# Side-chain changes in a minibinder against a UspA domain

Target, a UspA domain-containing protein from Actinomycetes: MTHADHIVVGVDGSDSSEAALRWAIAQARLTSGTITALMTWELPALYDWPMPTAEEVSQTSQNQLAKVIANATGGDDSVPVAPRVAHGHPAKALLRLAADSDASLLVVGSRGLGTFRRVLLGSVAQYCVQHATCPVVVVRR

Starting minibinder, 92 residues: SNHEKMSRNNILIVINLMEKRILKGLKKLIREGASDEELEEVLEKLEKKFYALLPNVKEEDLPIVKKEIKRVMKRLRRKVKRAVKNGVNDND

Predicted structure:
């Protein structure tokens, strides 16, 4: 009987979130756990050409997430990493997924894209630390 | 509030997809004989559509996103100039 840890990781294309994914992979390897890597997307309320469709944005996000996962694993599939793309705000989507999957850990980067160097925690990490019902790991660089 | 704004990554994806759609449309106009003046007028209107995204962008990301829009518009103008000079083909 295998005791499986399930880790939810937030990925937003930043170096910090890629470090978070690599940390989660190393952790899951030690525990024979599994990972769901979550990326979110939204579309502004603009509907005319040349605006992309929700389907196009979702598919592009899926492709980007697949590339980030492939780079982080180096093609090694010994740790199952399930990609998940969801519509919505990243912190709320992460918290919902972590609760719904009974995640043992929620892993996020310390800073997302756009966070100034002087800010110790980005808004997603801060919100997750304040509201998660499971342990949160904040990965620095 | 900031949690209702789009992430930087998401807005950059949207901009990239818009650029691809615009280039395809501009190449069609060039094949149909659009003048340099007509193409520039279209490019100016399209630049405004990029800036219409800014209400969805977090304040801390505005400089980066504005810079990317400028970069995209420069790329589009360069590609249009090349296509007008050399003709449109699928290998460009």
């Amino acid at each position: 009987m295998t005791h499986a840890d399930h880790i939810v990781v937030g990925v937003d294309g930043s170096d910090s979130s890629e470090a978070a994914l690599r940390w989660a992979i190393a952790q899951a390897r030690l525990t024979s756990g599994t990972i769901t890597a979550l990326m979110t997307w939204e579309l502004p309320a603009l509907y005319d050409w040349p605006m992309p469709t929700a389907e196009e944005v979702s598919q592009t996000s899926q492709n980007q997430l697949a590339k980030v996962i492939a780079n982080a694993t180096g093609g090694d599939d010994s740790v199952p990493v399930a990609p998940r793309v969801a519509h919505g705000h990243p912190a709320k989507a992460l918290l919902r997924l972590a609760a719904d999957s009974d995640a043992s850990l929620l892993v996020v980067g310390s800073r997302g894209l756009g966070t100034f160097r002087r800010v110790l925690l980005g808004s997603v990490a801060q919100y997750c630390v304040q509201h998660a019902t499971c342990p949160v790991v904040v990965v620095r660089r | 509030s900031n949690h209702e704004k789009m992430s930087r990554n998401n807005i950059l994806i949207v901009i990239n997809l818009m650029e691809k759609r615009i280039l395809k449309g501009l190449k069609k106009l060039i094949r149909e004989g659009a003048s340099d003046e007509e193409l520039e007028e279209v490019l100016e209107k399209l630049e405004k559509k990029f800036y219409a995204l800014l209400p969805n962008v977090k304040e801390e990301d505005l400089p980066i996103v504005k810079k990317e829009i400028k970069r995209v518009m420069k790329r589009l103008r360069r590609k249009v100039k090349r296509a007008v000079k050399n003709g449109v083909n699928d290998n460009d």

The site centered on a target loop running from Glu42 to Pro52, rich in nonpolar side chains such as Leu43, Pro44, Trp49, Pro50 and Met51. Beside it, a target helix presented Glu56, Val57, Thr60 and Gln64. The binder laid its first helix across both elements, using Asn10, Ile13, Val14, Leu17, Met18 and Arg21, while its second helix and N-terminal loop covered more of the target loop.

All structures and outcomes here were computed, so each verdict reflects a predicted interface score and no measured affinity. Each mutant was compared with the parent sequence, meaning the best design up to that point. Mutations always refer to the binder.

## The nonpolar patch around target Met51 and Pro52

V14M was predicted to weaken binding. In the parent sequence, Val14 sat in the binder's first helix and rested against target Pro52. The mutant could not be placed reliably on the target, so its contacts were unknown. Methionine is longer and more flexible than valine, and it may have suited this spot less well than a compact, branched side chain.

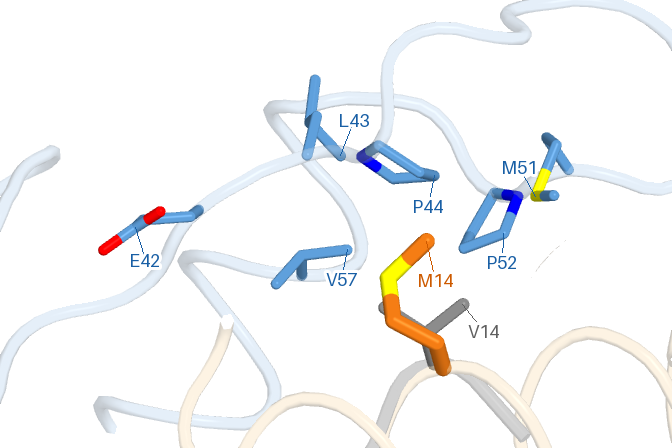
V14M, with the old side chain in gray, the new one in orange, and target residues including Leu43, Met51 and Pro52 in blue. These views use one predicted model apiece and draw its polar contacts as dashes; the text follows the consensus of the predictions, so the two can differ.

V14S was inferior by the score, and Val14 stayed. This mutant also lacked a trustworthy bound structure. Serine offers little nonpolar surface to the ring of target Pro52, and burying a hydroxyl without a partner is costly, either of which could account for the result.

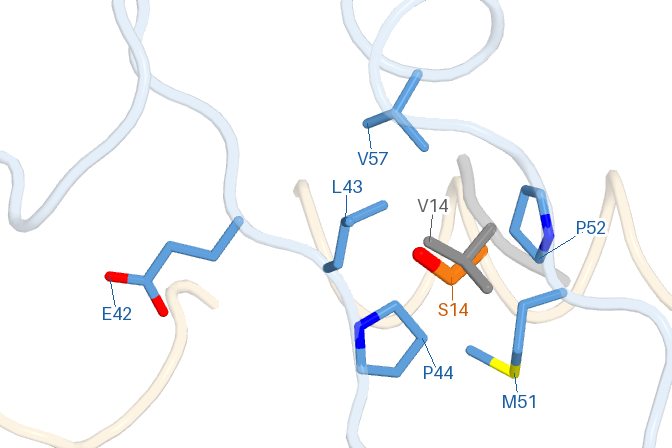
V14S beside target Leu43, Pro44, Met51 and Pro52.

The double mutant E4D + L53F was predicted to diminish binding. Glu4, in the binder's N-terminal loop, had only grazed target His89, whereas Leu53 in the second helix had lain against target Pro44 and Met51. No dependable pose emerged for the mutant. A phenyl ring may have crowded the target loop, but neither mutation was tested alone, so the cause remained open.

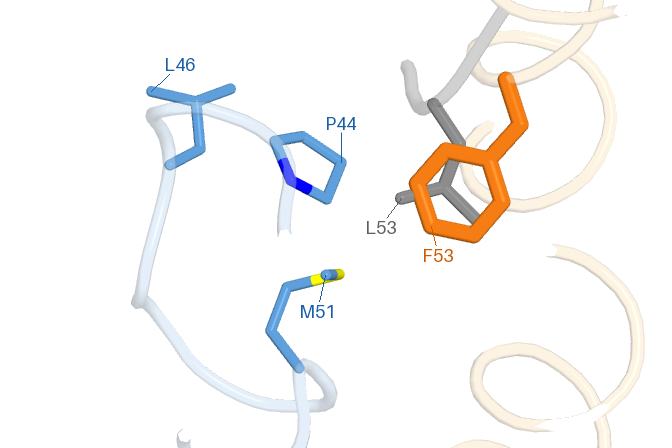
L53F with target Pro44, Leu46 and Met51.

M18V scored as inferior to the parent sequence. Binder Met18 had reached from the first helix to target Pro50 and Met51. The modelled complex was too uncertain to show what valine did there. Its shorter side chain plausibly fell short of the loop, and it is also less favorable in a helix than methionine.

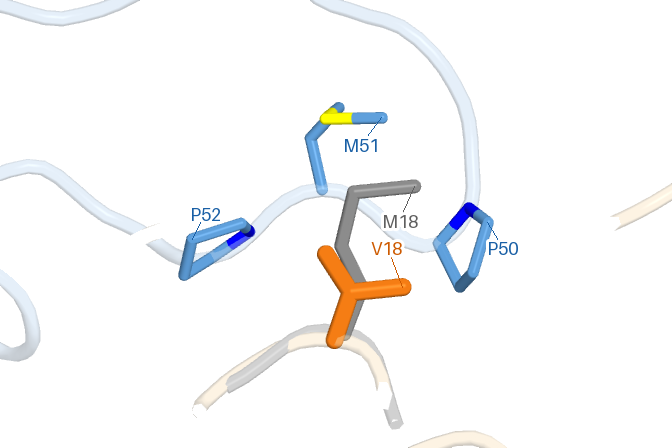
M18V facing target Pro50, Met51 and Pro52.

E4H + V14I was predicted to strengthen binding and became the parent sequence. Binder His4 settled against target His89, which glutamate had hardly reached. Binder Ile14 kept the contact with target Pro52 and extended it to Leu43 and Met51. Elsewhere, binder Ile22 picked up target Trp49, while binder Asn56 loosened from target Pro44.

Isoleucine keeps valine's branched shape and adds a carbon, so it probably filled the nonpolar patch more completely. Both mutations added packing, however, and the gain could not be assigned to either one.

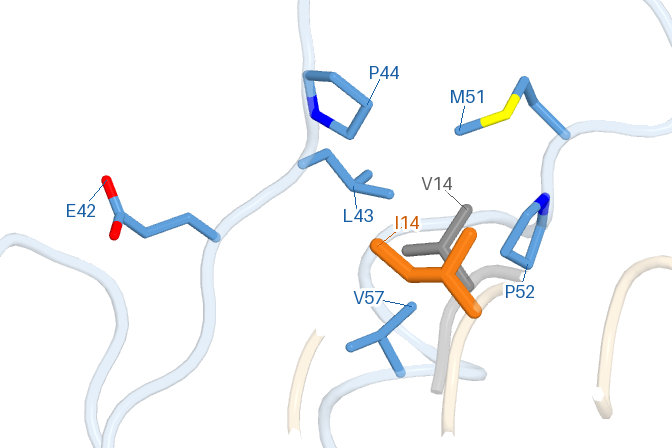
V14I among target Leu43, Met51, Pro52 and Val57.

## Along target Trp41 to Leu46

N10Y was predicted to weaken binding severely. Asn10, early in the binder's first helix, had leaned on target Trp41 and formed a hydrogen bond to the backbone of target Glu42. The mutant gave no credible placement. A short amide can meet a backbone at close range, and the much longer tyrosine probably could neither reproduce that bond nor fit the space.

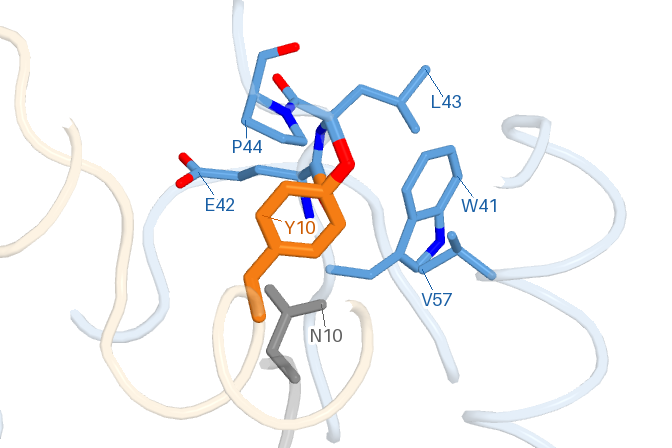
N10Y next to target Trp41, Glu42 and Leu43.

I14M + E60L was inferior by the score. Binder Met14 still touched target Leu43 and Pro52 but traded Met51 for Pro44. In the binder's third helix, Glu60 had no consistent partner in the parent sequence, and Leu60 only brushed target Gly114 and Thr115. Packing was also lost between binder Ile22 and target Trp49, and between binder Leu46 and target Pro50. The result agreed with V14M in suggesting a poor fit for methionine, although E60L may have contributed.

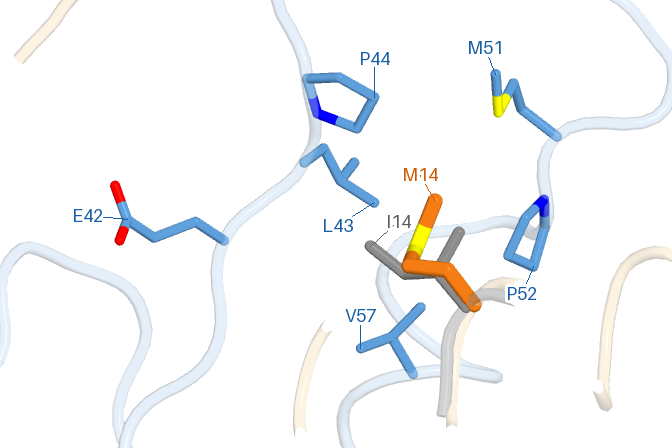
I14M with target Leu43, Pro44, Met51 and Pro52.

N56Y was predicted to boost binding and was carried forward with E4H + V14I. Asn56, in the binder's second helix, had made only marginal contact with target Pro44. Tyr56 lay against target Pro44 and Leu46 and formed a hydrogen bond to the backbone of target Ala45. Tyrosine appeared to suit both features of this loop, with a ring to cover its nonpolar side chains and a hydroxyl to meet its exposed backbone.

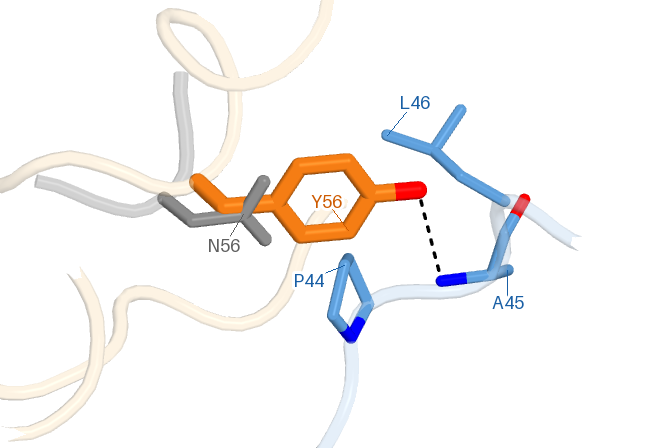
N56Y alongside target Pro44, Ala45 and Leu46.

## Target Glu56, its neighbors and outlying positions

For R21Q, the prediction was weaker binding. Arg21, in the binder's first helix, had stretched along target Pro50, Met51 and Pro52, donated a hydrogen bond to the Met51 backbone and formed a salt bridge with target Glu56. Gln21 merely skimmed target Trp49, Pro50 and Glu56, and binder Ile14 lost target Met51. The shorter, neutral side chain apparently gave up both the packing and the charge pairing.

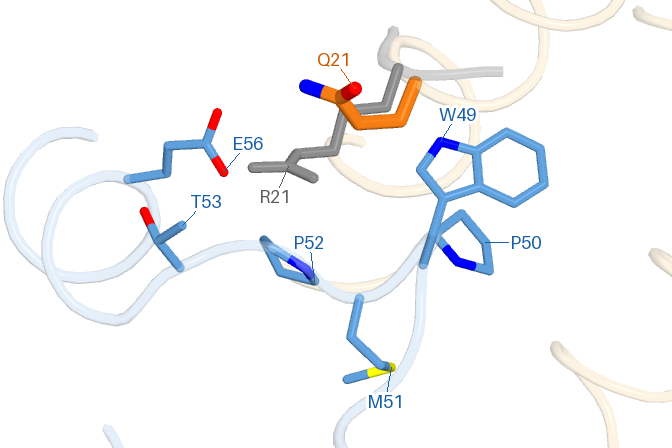
R21Q near target Trp49, Pro50, Met51, Pro52 and Glu56.

V80A left the score essentially unchanged and was not kept. Position 80 lay in the binder's third helix, where neither valine nor alanine made lasting contact with the target. A neutral result was consistent with that distance from the site.

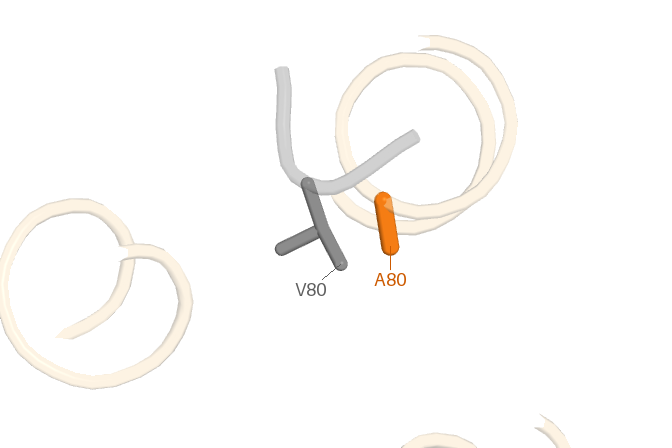
V80A, with no target residue near enough to be drawn.

L17F was predicted to diminish binding sharply. Leu17, in the binder's first helix, had fitted between target Pro52, Glu56 and Val57, where the loop meets the helix. Phe17 retained Pro52 and Glu56 but lost Val57. Binder Arg21 also stopped packing against target Met51 and Pro52, although binder Lys49 gained a hydrogen bond to the backbone of target Trp49. The broad, flat ring probably sat badly in this junction and disturbed its neighbor one helical turn away.

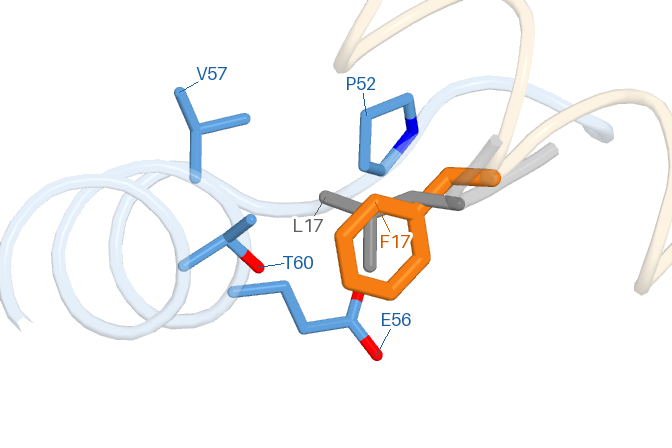
L17F with target Pro52, Glu56, Val57 and Thr60.

I13H + L17E was far inferior by the score. Binder Ile13 had rested on target Thr60, next to the contacts of binder Leu17 with target Pro52, Glu56 and Val57. The mutant had no reliable bound arrangement. Both mutations put polar groups on a nonpolar face of the first helix, and Glu17 would have brought a negative charge close to target Glu56. These were plausible penalties, but their shares could not be separated.

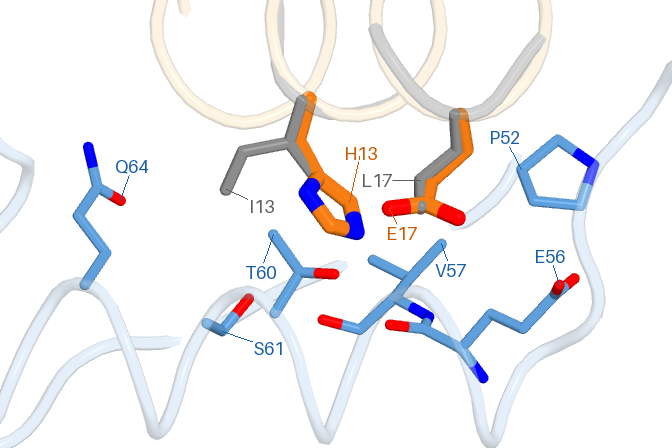
I13H + L17E laid onto the pose of the parent sequence, with target Pro52, Glu56, Val57, Thr60 and Gln64.

M6K was predicted to weaken binding. Met6, in the binder's N-terminal loop, had spread across target Glu42, Leu43 and Pro44. Lys6 formed a salt bridge with Glu42 but withdrew from Leu43 and Pro44, and binder Tyr56 lost its hydrogen bond to target Ala45. The new charge pair seemingly did not repay those losses, as is common where water competes for charged groups.

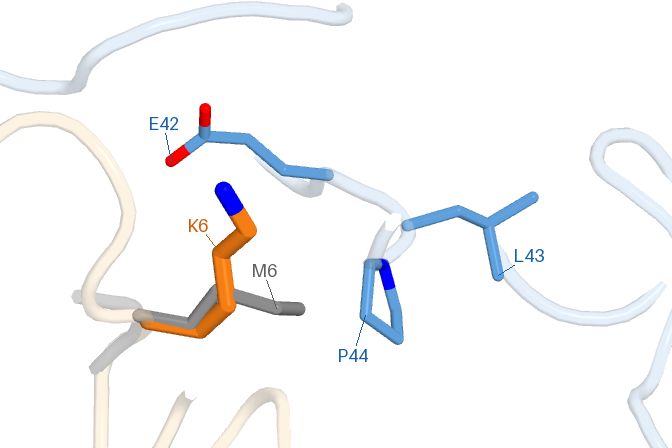
M6K beside target Glu42, Leu43 and Pro44.

With L17A, predicted binding weakened greatly. Binder Ala17 reached target Pro52 but no longer Glu56 or Val57. Nearby, binder Ile13 gained target Ser61 and binder Arg21 packed against target Glu56, while binder Ile14 lost target Met51. Alanine probably left a gap that these adjustments could not fill. Both a larger and a smaller side chain had now lost target Val57, suggesting that leucine's shape mattered as well as its hydrophobicity.

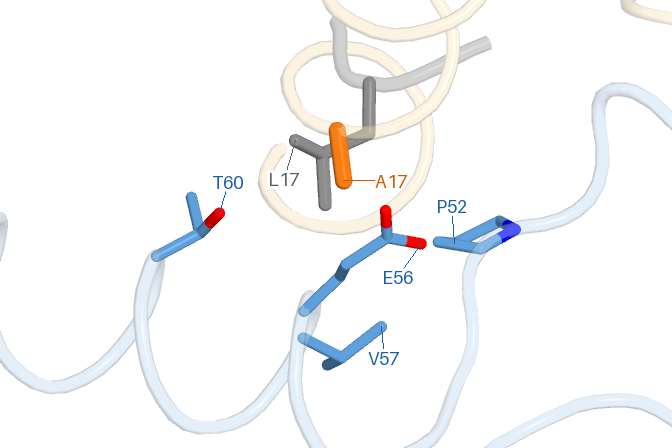
L17A facing target Pro52, Glu56 and Val57.

R21K scored about level with the parent sequence, so arginine was retained. Binder Lys21 preserved the packing along target Pro50, Met51 and Pro52 and the salt bridge with target Glu56. The hydrogen bond to the Met51 backbone disappeared at no evident cost. This suggested that a long aliphatic stem with a positive tip was the main requirement.

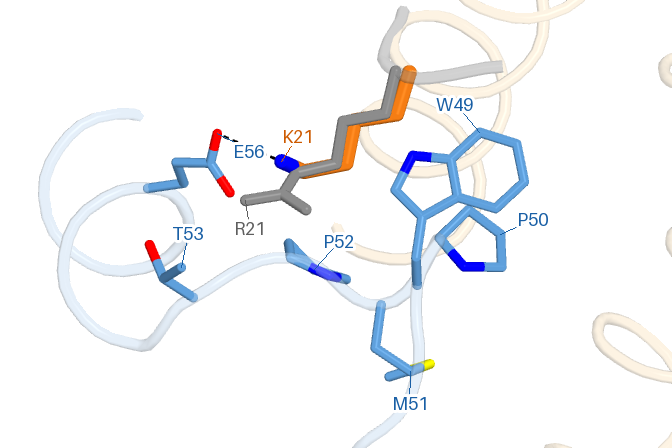
R21K along target Pro50, Met51, Pro52 and Glu56.

R21W was predicted to diminish binding by a wide margin. Binder Trp21 touched target Glu56 and formed a hydrogen bond with it, but the salt bridge and the contacts along target Pro50 to Pro52 were gone. Binder Lys49 moved from target Pro50 to Trp49 and a salt bridge with Asp48. Binder Ile14 and Leu53 both lost target Met51, with Leu53 meeting target Pro44 instead. The bulky, neutral indole seemed to force a poorer fit across the loop despite the new contacts.

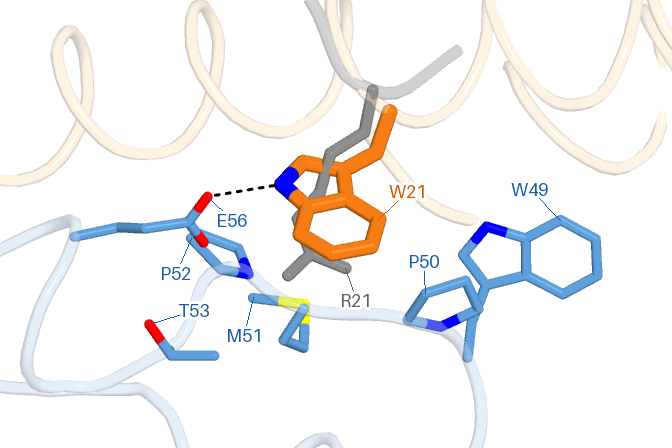
R21W with target Trp49, Pro50, Met51, Pro52 and Glu56.

## The loop from target Trp49 to Pro52

I22S was superior by the score and joined the parent sequence. Ile22, in the binder's first helix, had packed against target Pro50, whereas Ser22 only lightly touched Trp49 and Pro50. The gains appeared at other positions. Binder Arg21 added backbone hydrogen bonds with target Trp49 and Pro50, and binder Val42 met target Trp49, although binder Ile14 and Leu53 lost target Met51.

A smaller side chain may have let this end of the target loop settle closer to the binder. Serine was the only replacement tried, so the roles of size and polarity were not resolved.

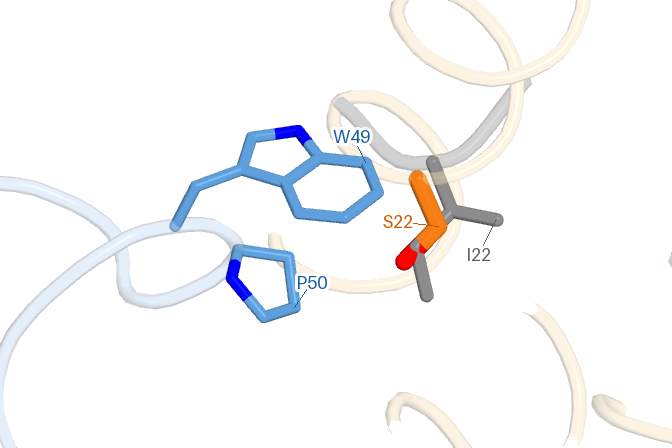
I22S next to target Trp49 and Pro50.

I14V + M18F was predicted to weaken binding substantially. The mutated positions kept their partners: binder Val14 touched target Pro52, as Ile14 did in this parent sequence, and binder Phe18 touched target Pro50 and Met51, as Met18 had. Binder Lys49 exchanged its packing against target Pro50 for a hydrogen bond to the Trp49 backbone, and binder Ala52 lost target Leu46. These modest shifts did not explain so large a drop, and neither mutation was isolated.

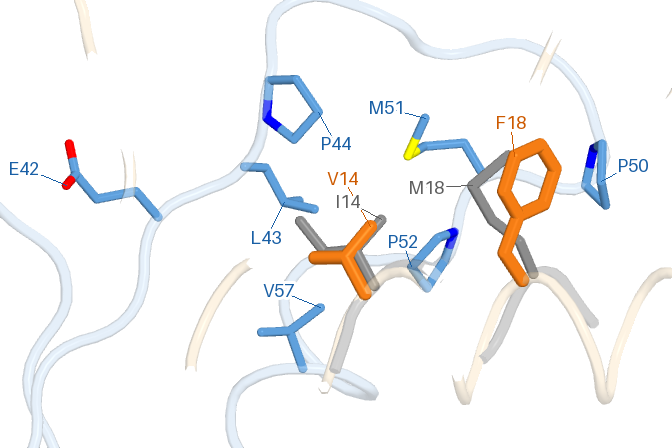
I14V + M18F with target Leu43, Pro50, Met51 and Pro52.

## The whole interface

The best design carried E4H + V14I + I22S + N56Y. It was far superior to the starting design by the score, and its interface was predicted with confidence. In this complex, binder His4 formed a hydrogen bond to target Glu42 in place of its earlier contact with target His89.

Final sequence: SNHHKMSRNNILIIINLMEKRSLKGLKKLIREGASDEELEEVLEKLEKKFYALLPYVKEEDLPIVKKEIKRVMKRLRRKVKRAVKNGVNDND

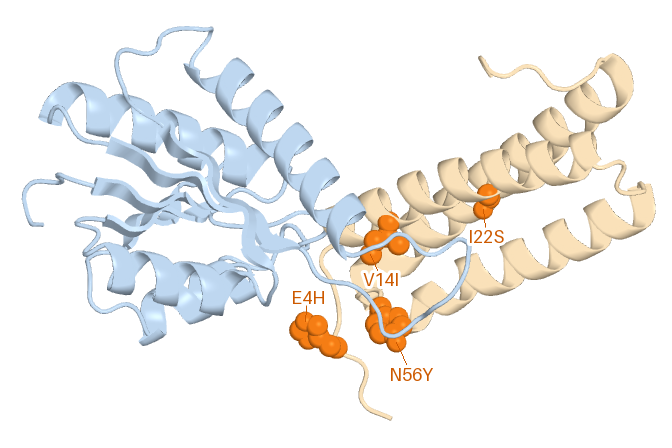
The final complex, with the target in pale blue, the binder in pale orange and the side chains that differ from the start as orange spheres.

The predictions favored a binder whose first helix carried closely fitted aliphatic side chains against the target's loop and adjoining helix. That meant leucine at position 17 for target Pro52, Glu56 and Val57, a branched residue such as isoleucine at 14 for target Pro52, and methionine at 18 for target Pro50 and Met51.

Around this core, they favored asparagine at binder position 10 for the backbone of target Glu42, and a long, positive side chain at 21, arginine or lysine, to cross the loop and pair with target Glu56. Methionine at 6 and tyrosine at 56 covered the region around target Pro44, with the tyrosine also bonding to the backbone. At 22, the small serine was preferred to isoleucine.

The predictions argued most strongly against aromatic residues at binder positions 10, 17 and 21 and against shortening Leu17. The pairs I13H + L17E and I14V + M18F also fared very poorly. Other changes to avoid were methionine or serine at 14, valine at 18, glutamine at 21, and trading the nonpolar packing of Met6 for a salt bridge.